# Fitting a nanobody to the strands of a nucleoside 2-deoxyribosyltransferase

Exposed strands pose a double chemical problem: their backbones need precisely aligned hydrogen-bond partners, while their side chains need complementary shape and charge. At this site on nucleoside 2-deoxyribosyltransferase from Candidatus Pacearchaeota, isoleucines and a leucine lay among lysines and glutamates, beside a tyrosine-bearing helix. The binder was a 121-residue nanobody. All structures and binding outcomes here were predicted by computation, and none was measured.

Target sequence: MKIQLAYKFTGENKEELQEILQKVIELLRDKGHETYAPIFDFSYEGKTKEEIYTGTLDKLDESDAMFVLIRGEEKSEGMLVELGYAIAKKKKIILAIKKGIESRTRYYAQIIIEFRDIPDMLNKLKKLEIR

Starting nanobody: QVQLVESGGGLVQAGGSLRLSCTASGYIFRRNNMAWYRQAPGKERELVAAILLDGSTVYADSVKGRFTISRDNTKNTVSLQMDSLKPEDTAVYYCNAGPIVVGGTNPYNFWGQGTQVTVSS

Modelled complex:
């Protein structure tokens, strides 16, 4: 599958987020999936704000699934817009959400990975075969 | 009200096969991903296999290549073919309708009552 990653970026520690997402990407690629994550793969040089904000939707159109990471209660406007787009386009939604977080996103996901911490999430993801 | 009905559990020798079946009401079946979970004594309930509305499948790594999930939309039935059974597969197997959850449960999912599978060495 072609899998686009979605996550809260604003207000997060960038280095920590990159380490987490890189491990997720490695696991998904080891299972034979292709991945796209804006934090690594998007180039915004020379682009308008409109092109930046809509560019991830173009990549999502090309995707089979969206992998959503929710680590906290704070909302992300960009992630929620992308999720709404994915729902409308009937993309498969894989939600990795920290245990105890209440979120309406749970009702739109086909696959929910509840986790206590990042190592737990990665272990659960490693144990799944999605075809 | 009973909305999911499981069948096909039993006792089998290691290396043997069983086929589990679960019938749902048409309303539940048409709107939900279907899955099998299992729970061994003293262990947490775990996902075994799922089949999504789009026909894609999910398997736990421990059952890959041995178990096959399928759905029959005309009979509102999901089945789990279990081959090359091992004593470690001994558990109560539960049919489930709703989002597929790893590491917890979704409070809105529907659950069957469970069927015992026992694999002797």
């Amino acid at each position: 599958m072609k899998i686009q990653l979605a996550y809260k970026f604003t207000g997060e520690n960038k280095e920590e987020l990159q380490e987490i997402l890189q491990k997720v990407i490695e696991l998904l690629r080891d299972k034979g999936h292709e991945t796209y994550a804006p934090i690594f793969d998007f180039s915004y040089e020379g682009k308008t704000k409109e092109e930046i904000y809509t560019g991830t939707l173009d990549k999502l159109d090309e995707s089979d699934a969206m992998f959503v990471l929710i680590r906290g209660e704070e909302k992300s406007e960009g992630m929620l817009v992308e999720l709404g787009y994915a729902i409308a386009k009937k993309k498969k939604i894989i939600l990795a959400i920290k245990k105890g977080i209440e979120s309406r996103t749970r009702y739109y996901a086909q696959i929910i990975i509840e986790f206590r911490d990042i190592p737990d999430m990665l272990n659960k993801l490693k144990k799944l075969e999605i075809r | 009200q009973v909305q999911l009905v499981e069948s096909g559990g039993g006792l089998v020798q290691a290396g043997g096969s069983l086929r589990l079946s679960c019938t749902a009401s048409g309303y539940i079946f048409r709107r939900n991903n279907m899955a099998w979970y299992r729970q061994a004594p003293g262990k947490e309930r775990e996902l075994v296999a799922a089949i999504l509305l789009d026909g894609s499948t999910v398997y736990a790594d421990s059952v890959k290549g041995r178990f096959t999930i399928s759905r029959d939309n005309t009979k509102n039935t999901v089945s789990l073919q279990m081959d090359s059974l091992k004593p470690e597969d001994t558990a109560v197997y539960y049919c489930n309708a709703g989002p597929i959850v790893v590491g917890g449960t979704n409070p809105y999912n529907f659950w069957g009552q469970g069927t015992q599978v026992t694999v002797s060495s």

Numbering runs sequentially along each chain, and residues belong to the nanobody unless marked as the target's. Each mutant was made from, and compared with, the best design so far, called the current lead.

## 1. I100->Y

I100, in the CDR3 loop, formed backbone hydrogen bonds with target Q110 and I112 and rested against target I111. The predicted effect of I100->Y on binding was strongly unfavorable. No reliable complex emerged, but the ring may have been too bulky to let the backbones pair.

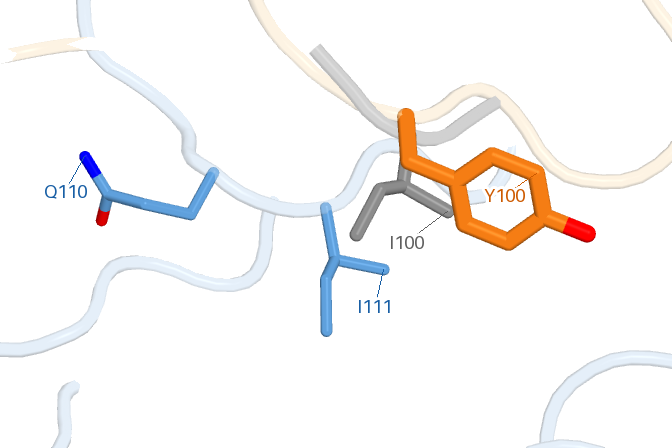
I100->Y beside target Q110 and I111, with the old side chain gray, the new one orange and target residues blue. In every panel, a dashed line is a polar contact in that particular model; a bond that most other predictions lack is treated as absent in the text.

## 2. T57->S + I100->F

T57, in CDR2, paired its backbone with target R131, while I100 lay against target I111. Predicted affinity fell sharply, and the mutant could not be placed confidently. The replacements were not separated, though an aromatic ring at position 100 was again a plausible cause.

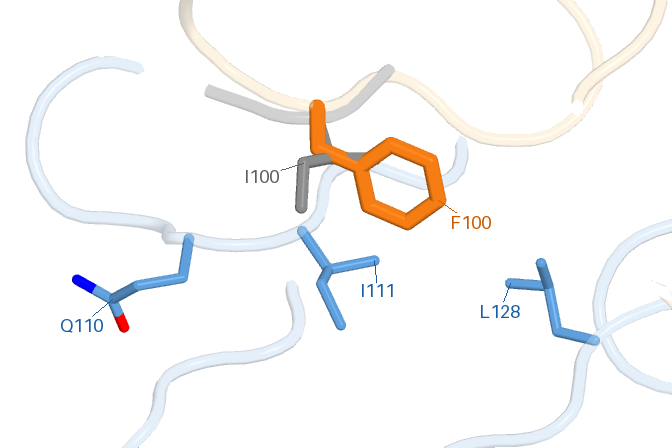
I100->F with target Q110, I111 and L128.

## 3. S56->F + V58->I

In CDR2, S56 hydrogen-bonded to target K92, and V58 touched target I130. With both replaced, the modelled hold on the target loosened. The arrangement was uncertain, so either the lost hydroxyl or the added bulk could have been responsible.

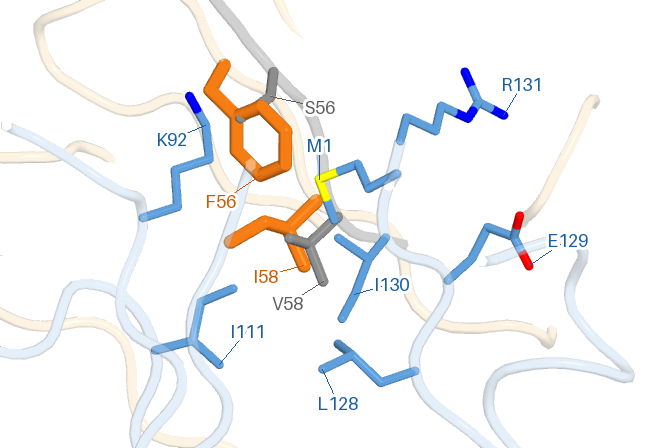
S56->F + V58->I near target K92, I111, L128 and I130.

## 4. G103->M

G103 in CDR3 only grazed target K99, E114 and K124. Predicted binding after G103->M was far worse than that of the current lead, still the starting design. No dependable structure resulted; perhaps the loop needed glycine's small size or backbone freedom.

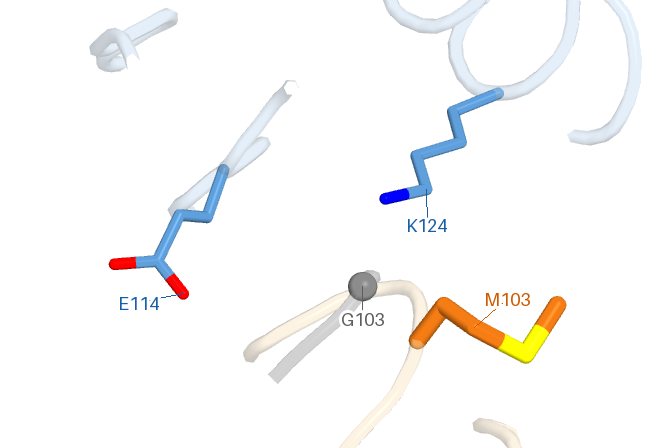
G103->M beside target E114 and K124.

## 5. N106->Y

N106 in CDR3 made only glancing contact with target I112. The computed effect of N106->Y on binding was strongly favorable, and this mutant became the current lead. Y106 settled against target Y107, and G103 gained a backbone hydrogen bond to target K99. The ring probably covered aromatic surface that the short, polar asparagine had left exposed.

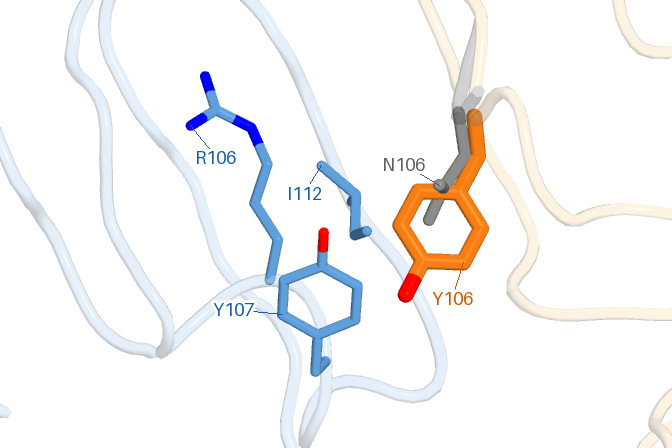
N106->Y with target R106, Y107 and I112.

## 6. L52->W

L52 in CDR2 leaned on target K92 and Q110. For this mutant, predicted affinity dropped far below that of the current lead. W52 kept both neighbors and reached target I111 and I130, and P99 met target I112, but G103 lost its bond to target K99. The indole may have shifted CDR3, although the contacts did not clearly explain so large a loss.

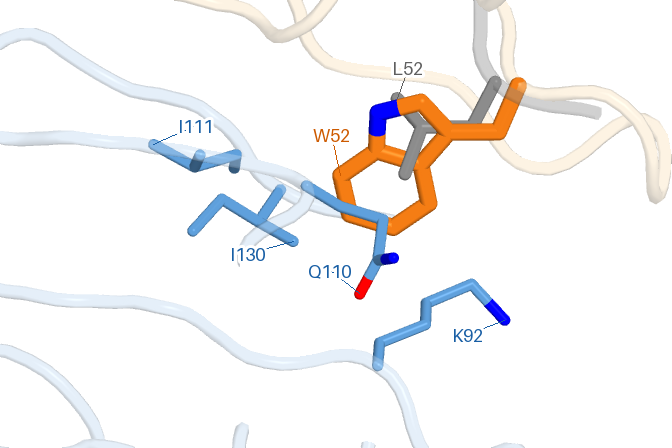
L52->W among target K92, Q110, I111 and I130.

## 7. N33->S + P99->I

N33 in CDR1 brushed target Q110, while P99 in CDR3 skimmed target A109, Q110 and I112. The predicted hold tightened, and both replacements were carried forward. I99 packed against target Y107 and I112, whereas S33 had no persistent contact. The V101 contact with target I112 and the G103 bond to target K99 were lost. Better hydrophobic coverage plausibly outweighed these losses, but neither replacement was tested alone.

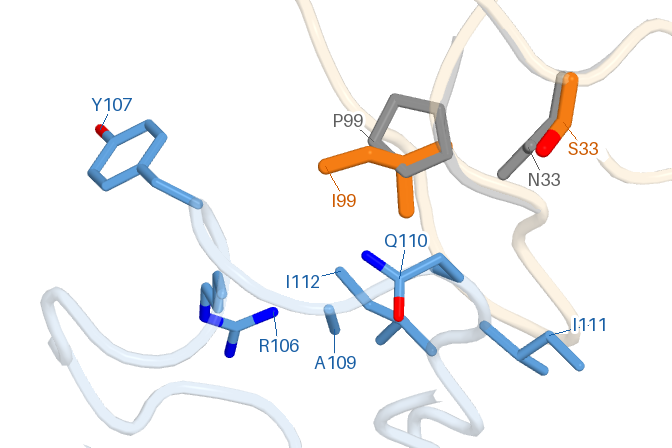
N33->S + P99->I near target Y107, A109, Q110 and I112.

## 8. D54->W + I99->D

D54 in CDR2 formed a salt bridge with target K92, and I99 covered target Y107 and I112. Modelled binding was far worse than the current lead's, with no trustworthy placement. Removing a charge pair and putting a carboxylate against nonpolar surface could each have been costly.

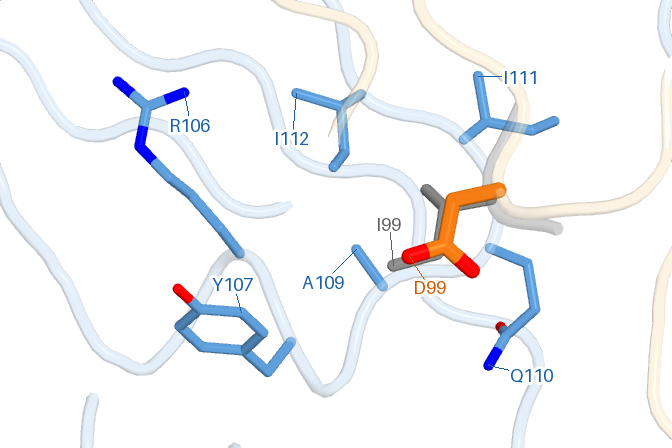
I99->D near target Y107, A109 and I112.

## 9. G104->Y + Y106->T

G104 in CDR3 scarcely reached target E114, and Y106 rested on target Y107. The predicted net effect on binding was about neutral, so the current lead stayed. Y104 lay against target K99, E114, F115 and R116 and hydrogen-bonded to target E114, R116, D120 and K124. T105 also bonded to target E114, but T106 had no stable partner. The new patch may simply have offset the lost aromatic contact.

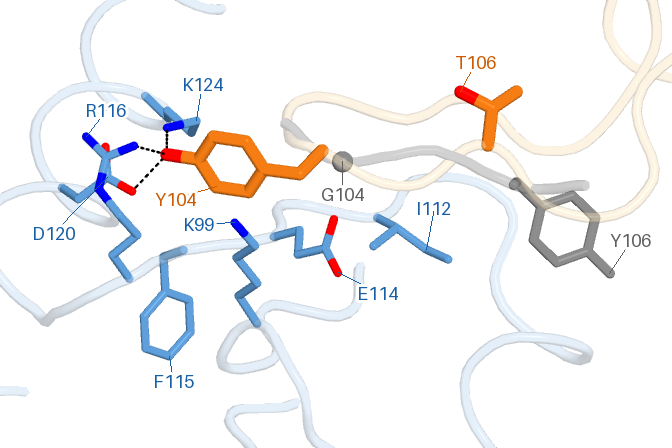
G104->Y + Y106->T with target K99, E114, F115, R116, D120 and K124.

## 10. T57->R

T57 met target R131 through a backbone hydrogen bond. With T57->R, computed affinity fell. That bond survived, so the contacts offered no explanation. Threonine, branched at its beta carbon, favors extended strands and may have steadied this stretch of CDR2.

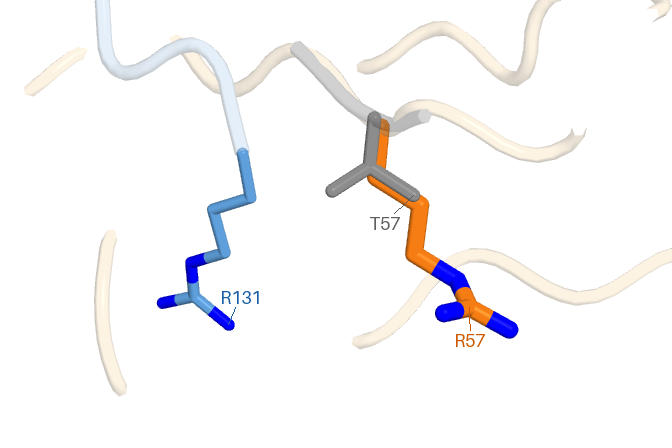
T57->R beside target R131.

## 11. L52->W + V101->T

L52 still touched target K92 and Q110, while V101 in CDR3 now only grazed target I112. The modelled grip tightened, making this mutant the current lead. W52 lay against target Q110 and I111, V58 reached target L128, and I99 reached target A109. T101 remained marginal, and D54 lost its salt bridge to target K92.

Tryptophan had fared badly in mutant 6, so its value apparently depended on context. T101, the intervening S33 and I99, or some combination may have let it sit differently.

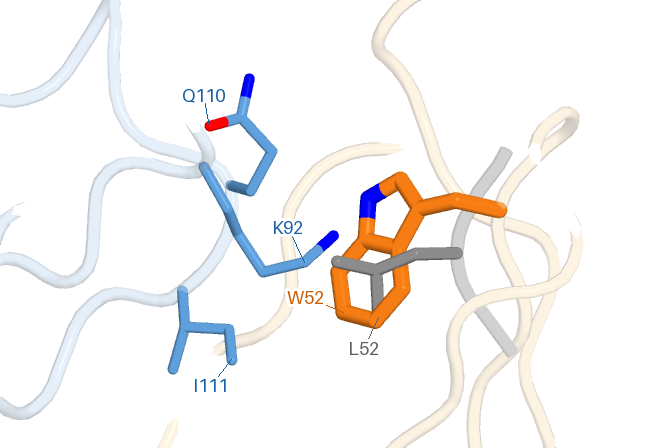
L52->W with target K92, Q110 and I111.

## 12. Y59->R + G103->S

Y59 in CDR2 paired its backbone with target E129, and G103 lightly touched target E114 and K124. Predicted binding was much poorer than the current lead's. R59 gained a salt bridge to target E129 as framework K64 lost its own. S103 hydrogen-bonded to target E114 and K124, while I99 left target A109. Arginine may only have traded one charge pair for another, and losing glycine may have strained the loop, consistent with mutant 4.

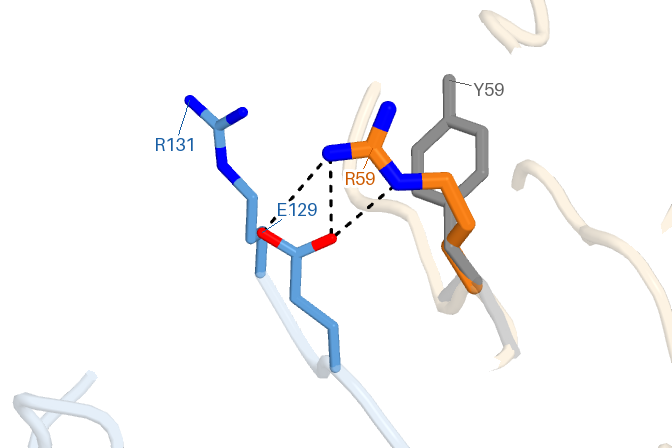
Y59->R beside target E129 and R131.

## 13. T57->A + G104->S

T57 bonded to the backbone of target R131, and G104 sat at the fringe of target E114. The expected effect on binding was unfavorable. Yet A57 kept the backbone bond, S104 packed against target E114, and W52 and D54 both engaged target K92. These contacts did not explain the decline, though losing threonine's strand preference might have contributed.

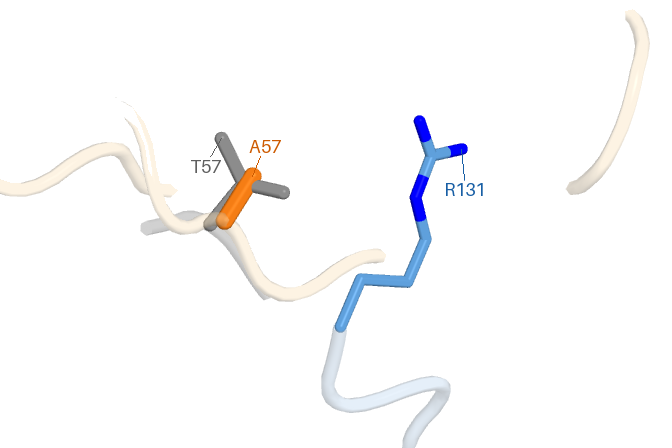
T57->A beside target R131.

## 14. I99->K + Y106->S

I99 lay against target A109 and I112, and Y106 against target Y107. Predicted affinity fell steeply. K99 touched target Y107 and hydrogen-bonded to the backbone of target Y107 and A109, but S106 made no lasting contact. Despite gains elsewhere, V102 also lost target I113. Polar bonds probably could not repay the loss of nonpolar packing.

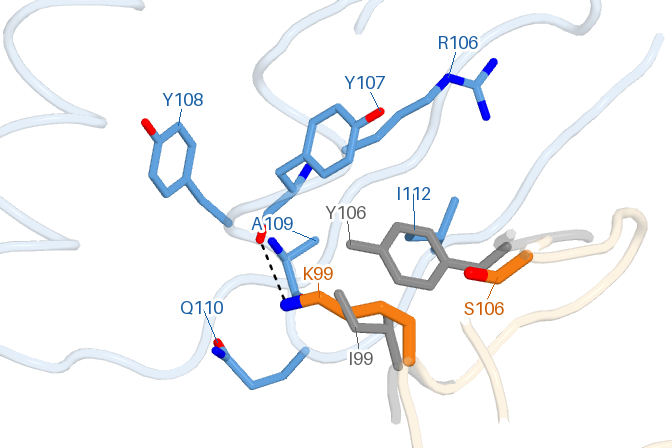
I99->K + Y106->S near target Y107, A109 and I112.

## 15. I100->H + G104->K

I100 still paired with target Q110 and I112 and touched target I111, while G104 skimmed target E114. The computed hold loosened greatly, leaving no credible bound arrangement. A ring at position 100 was again suspect, although the lysine could not be excluded.

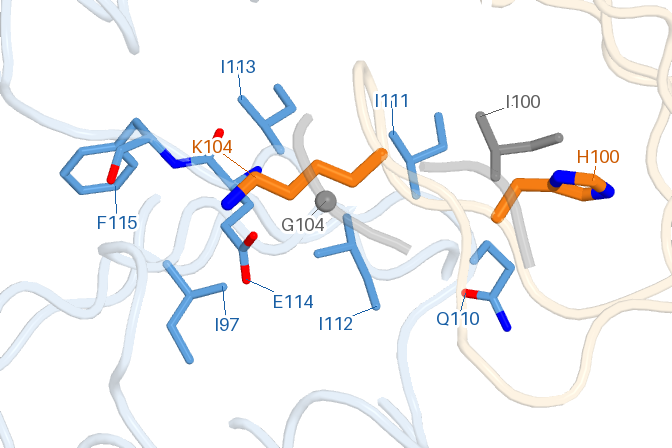
I100->H + G104->K laid onto the earlier design's pose, near target Q110, I111, I112 and E114.

## 16. T57->N + T101->W

T57 paired with target R131, and T101 made slight contact with target I112. Predicted binding was far weaker than the current lead's. N57 retained the backbone bond and W101 lay against target I112 and E114, so the contacts left the loss unexplained. Both replacements removed beta-branched residues, possibly unsettling the paired strands.

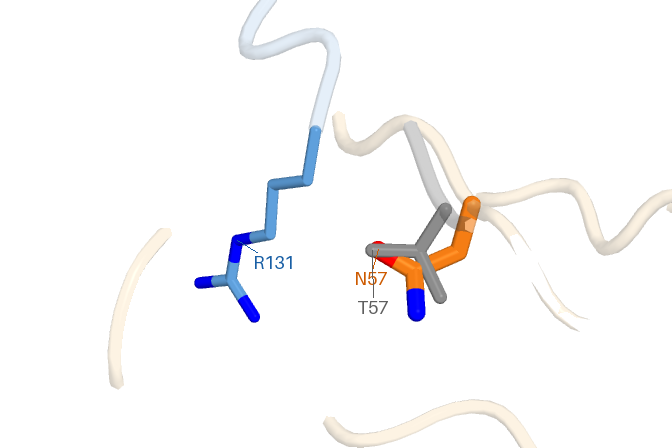
T57->N beside target R131.

## The final design and what the target wanted

The best design was mutant 11, which carried N33->S + L52->W + P99->I + V101->T + N106->Y. It was predicted to bind far better than the start, with a confidently modelled interface.

Final nanobody: QVQLVESGGGLVQAGGSLRLSCTASGYIFRRNSMAWYRQAPGKERELVAAIWLDGSTVYADSVKGRFTISRDNTKNTVSLQMDSLKPEDTAVYYCNAGIITVGGTYPYNFWGQGTQVTVSS

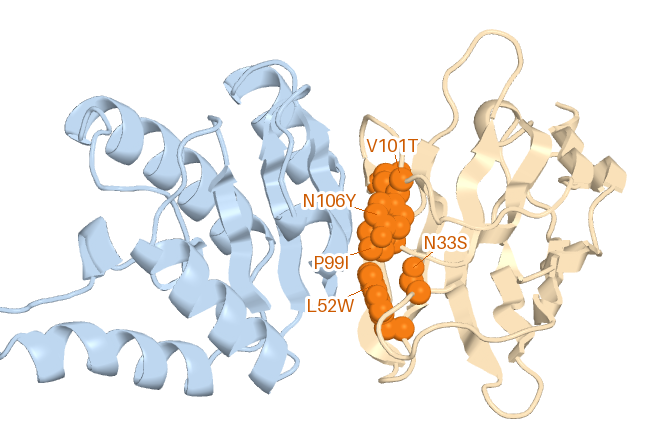
The whole final complex, with the target pale blue, the binder pale orange and side chains that differ from the start as orange spheres.

The predictions favored two stretches of backbone pairing: I100 and V102 along target Q110, I112 and E114, and T57, Y59 and D61 along target R131, E129 and K127. Around them, R31 bonded to the backbone of target Y107 through A109, S56 bonded to target K92, and D61 and K64 formed salt bridges with target K31 and E129, respectively.

For side chains, the predictions favored isoleucine at 100, threonine at 57, glycine at 103 and tyrosine at 106, against target Y107. Branched nonpolar residues at 58, 99 and 102 covered the target's hydrophobic strands, though their separate contributions were not isolated. Tryptophan at 52 was favored only alongside S33, I99 and T101.

The predictions disfavored rings at 100, replacing T57 or G103, and the combinations that put a charge at 99. Extra contacts alone were a poor guide to predicted binding.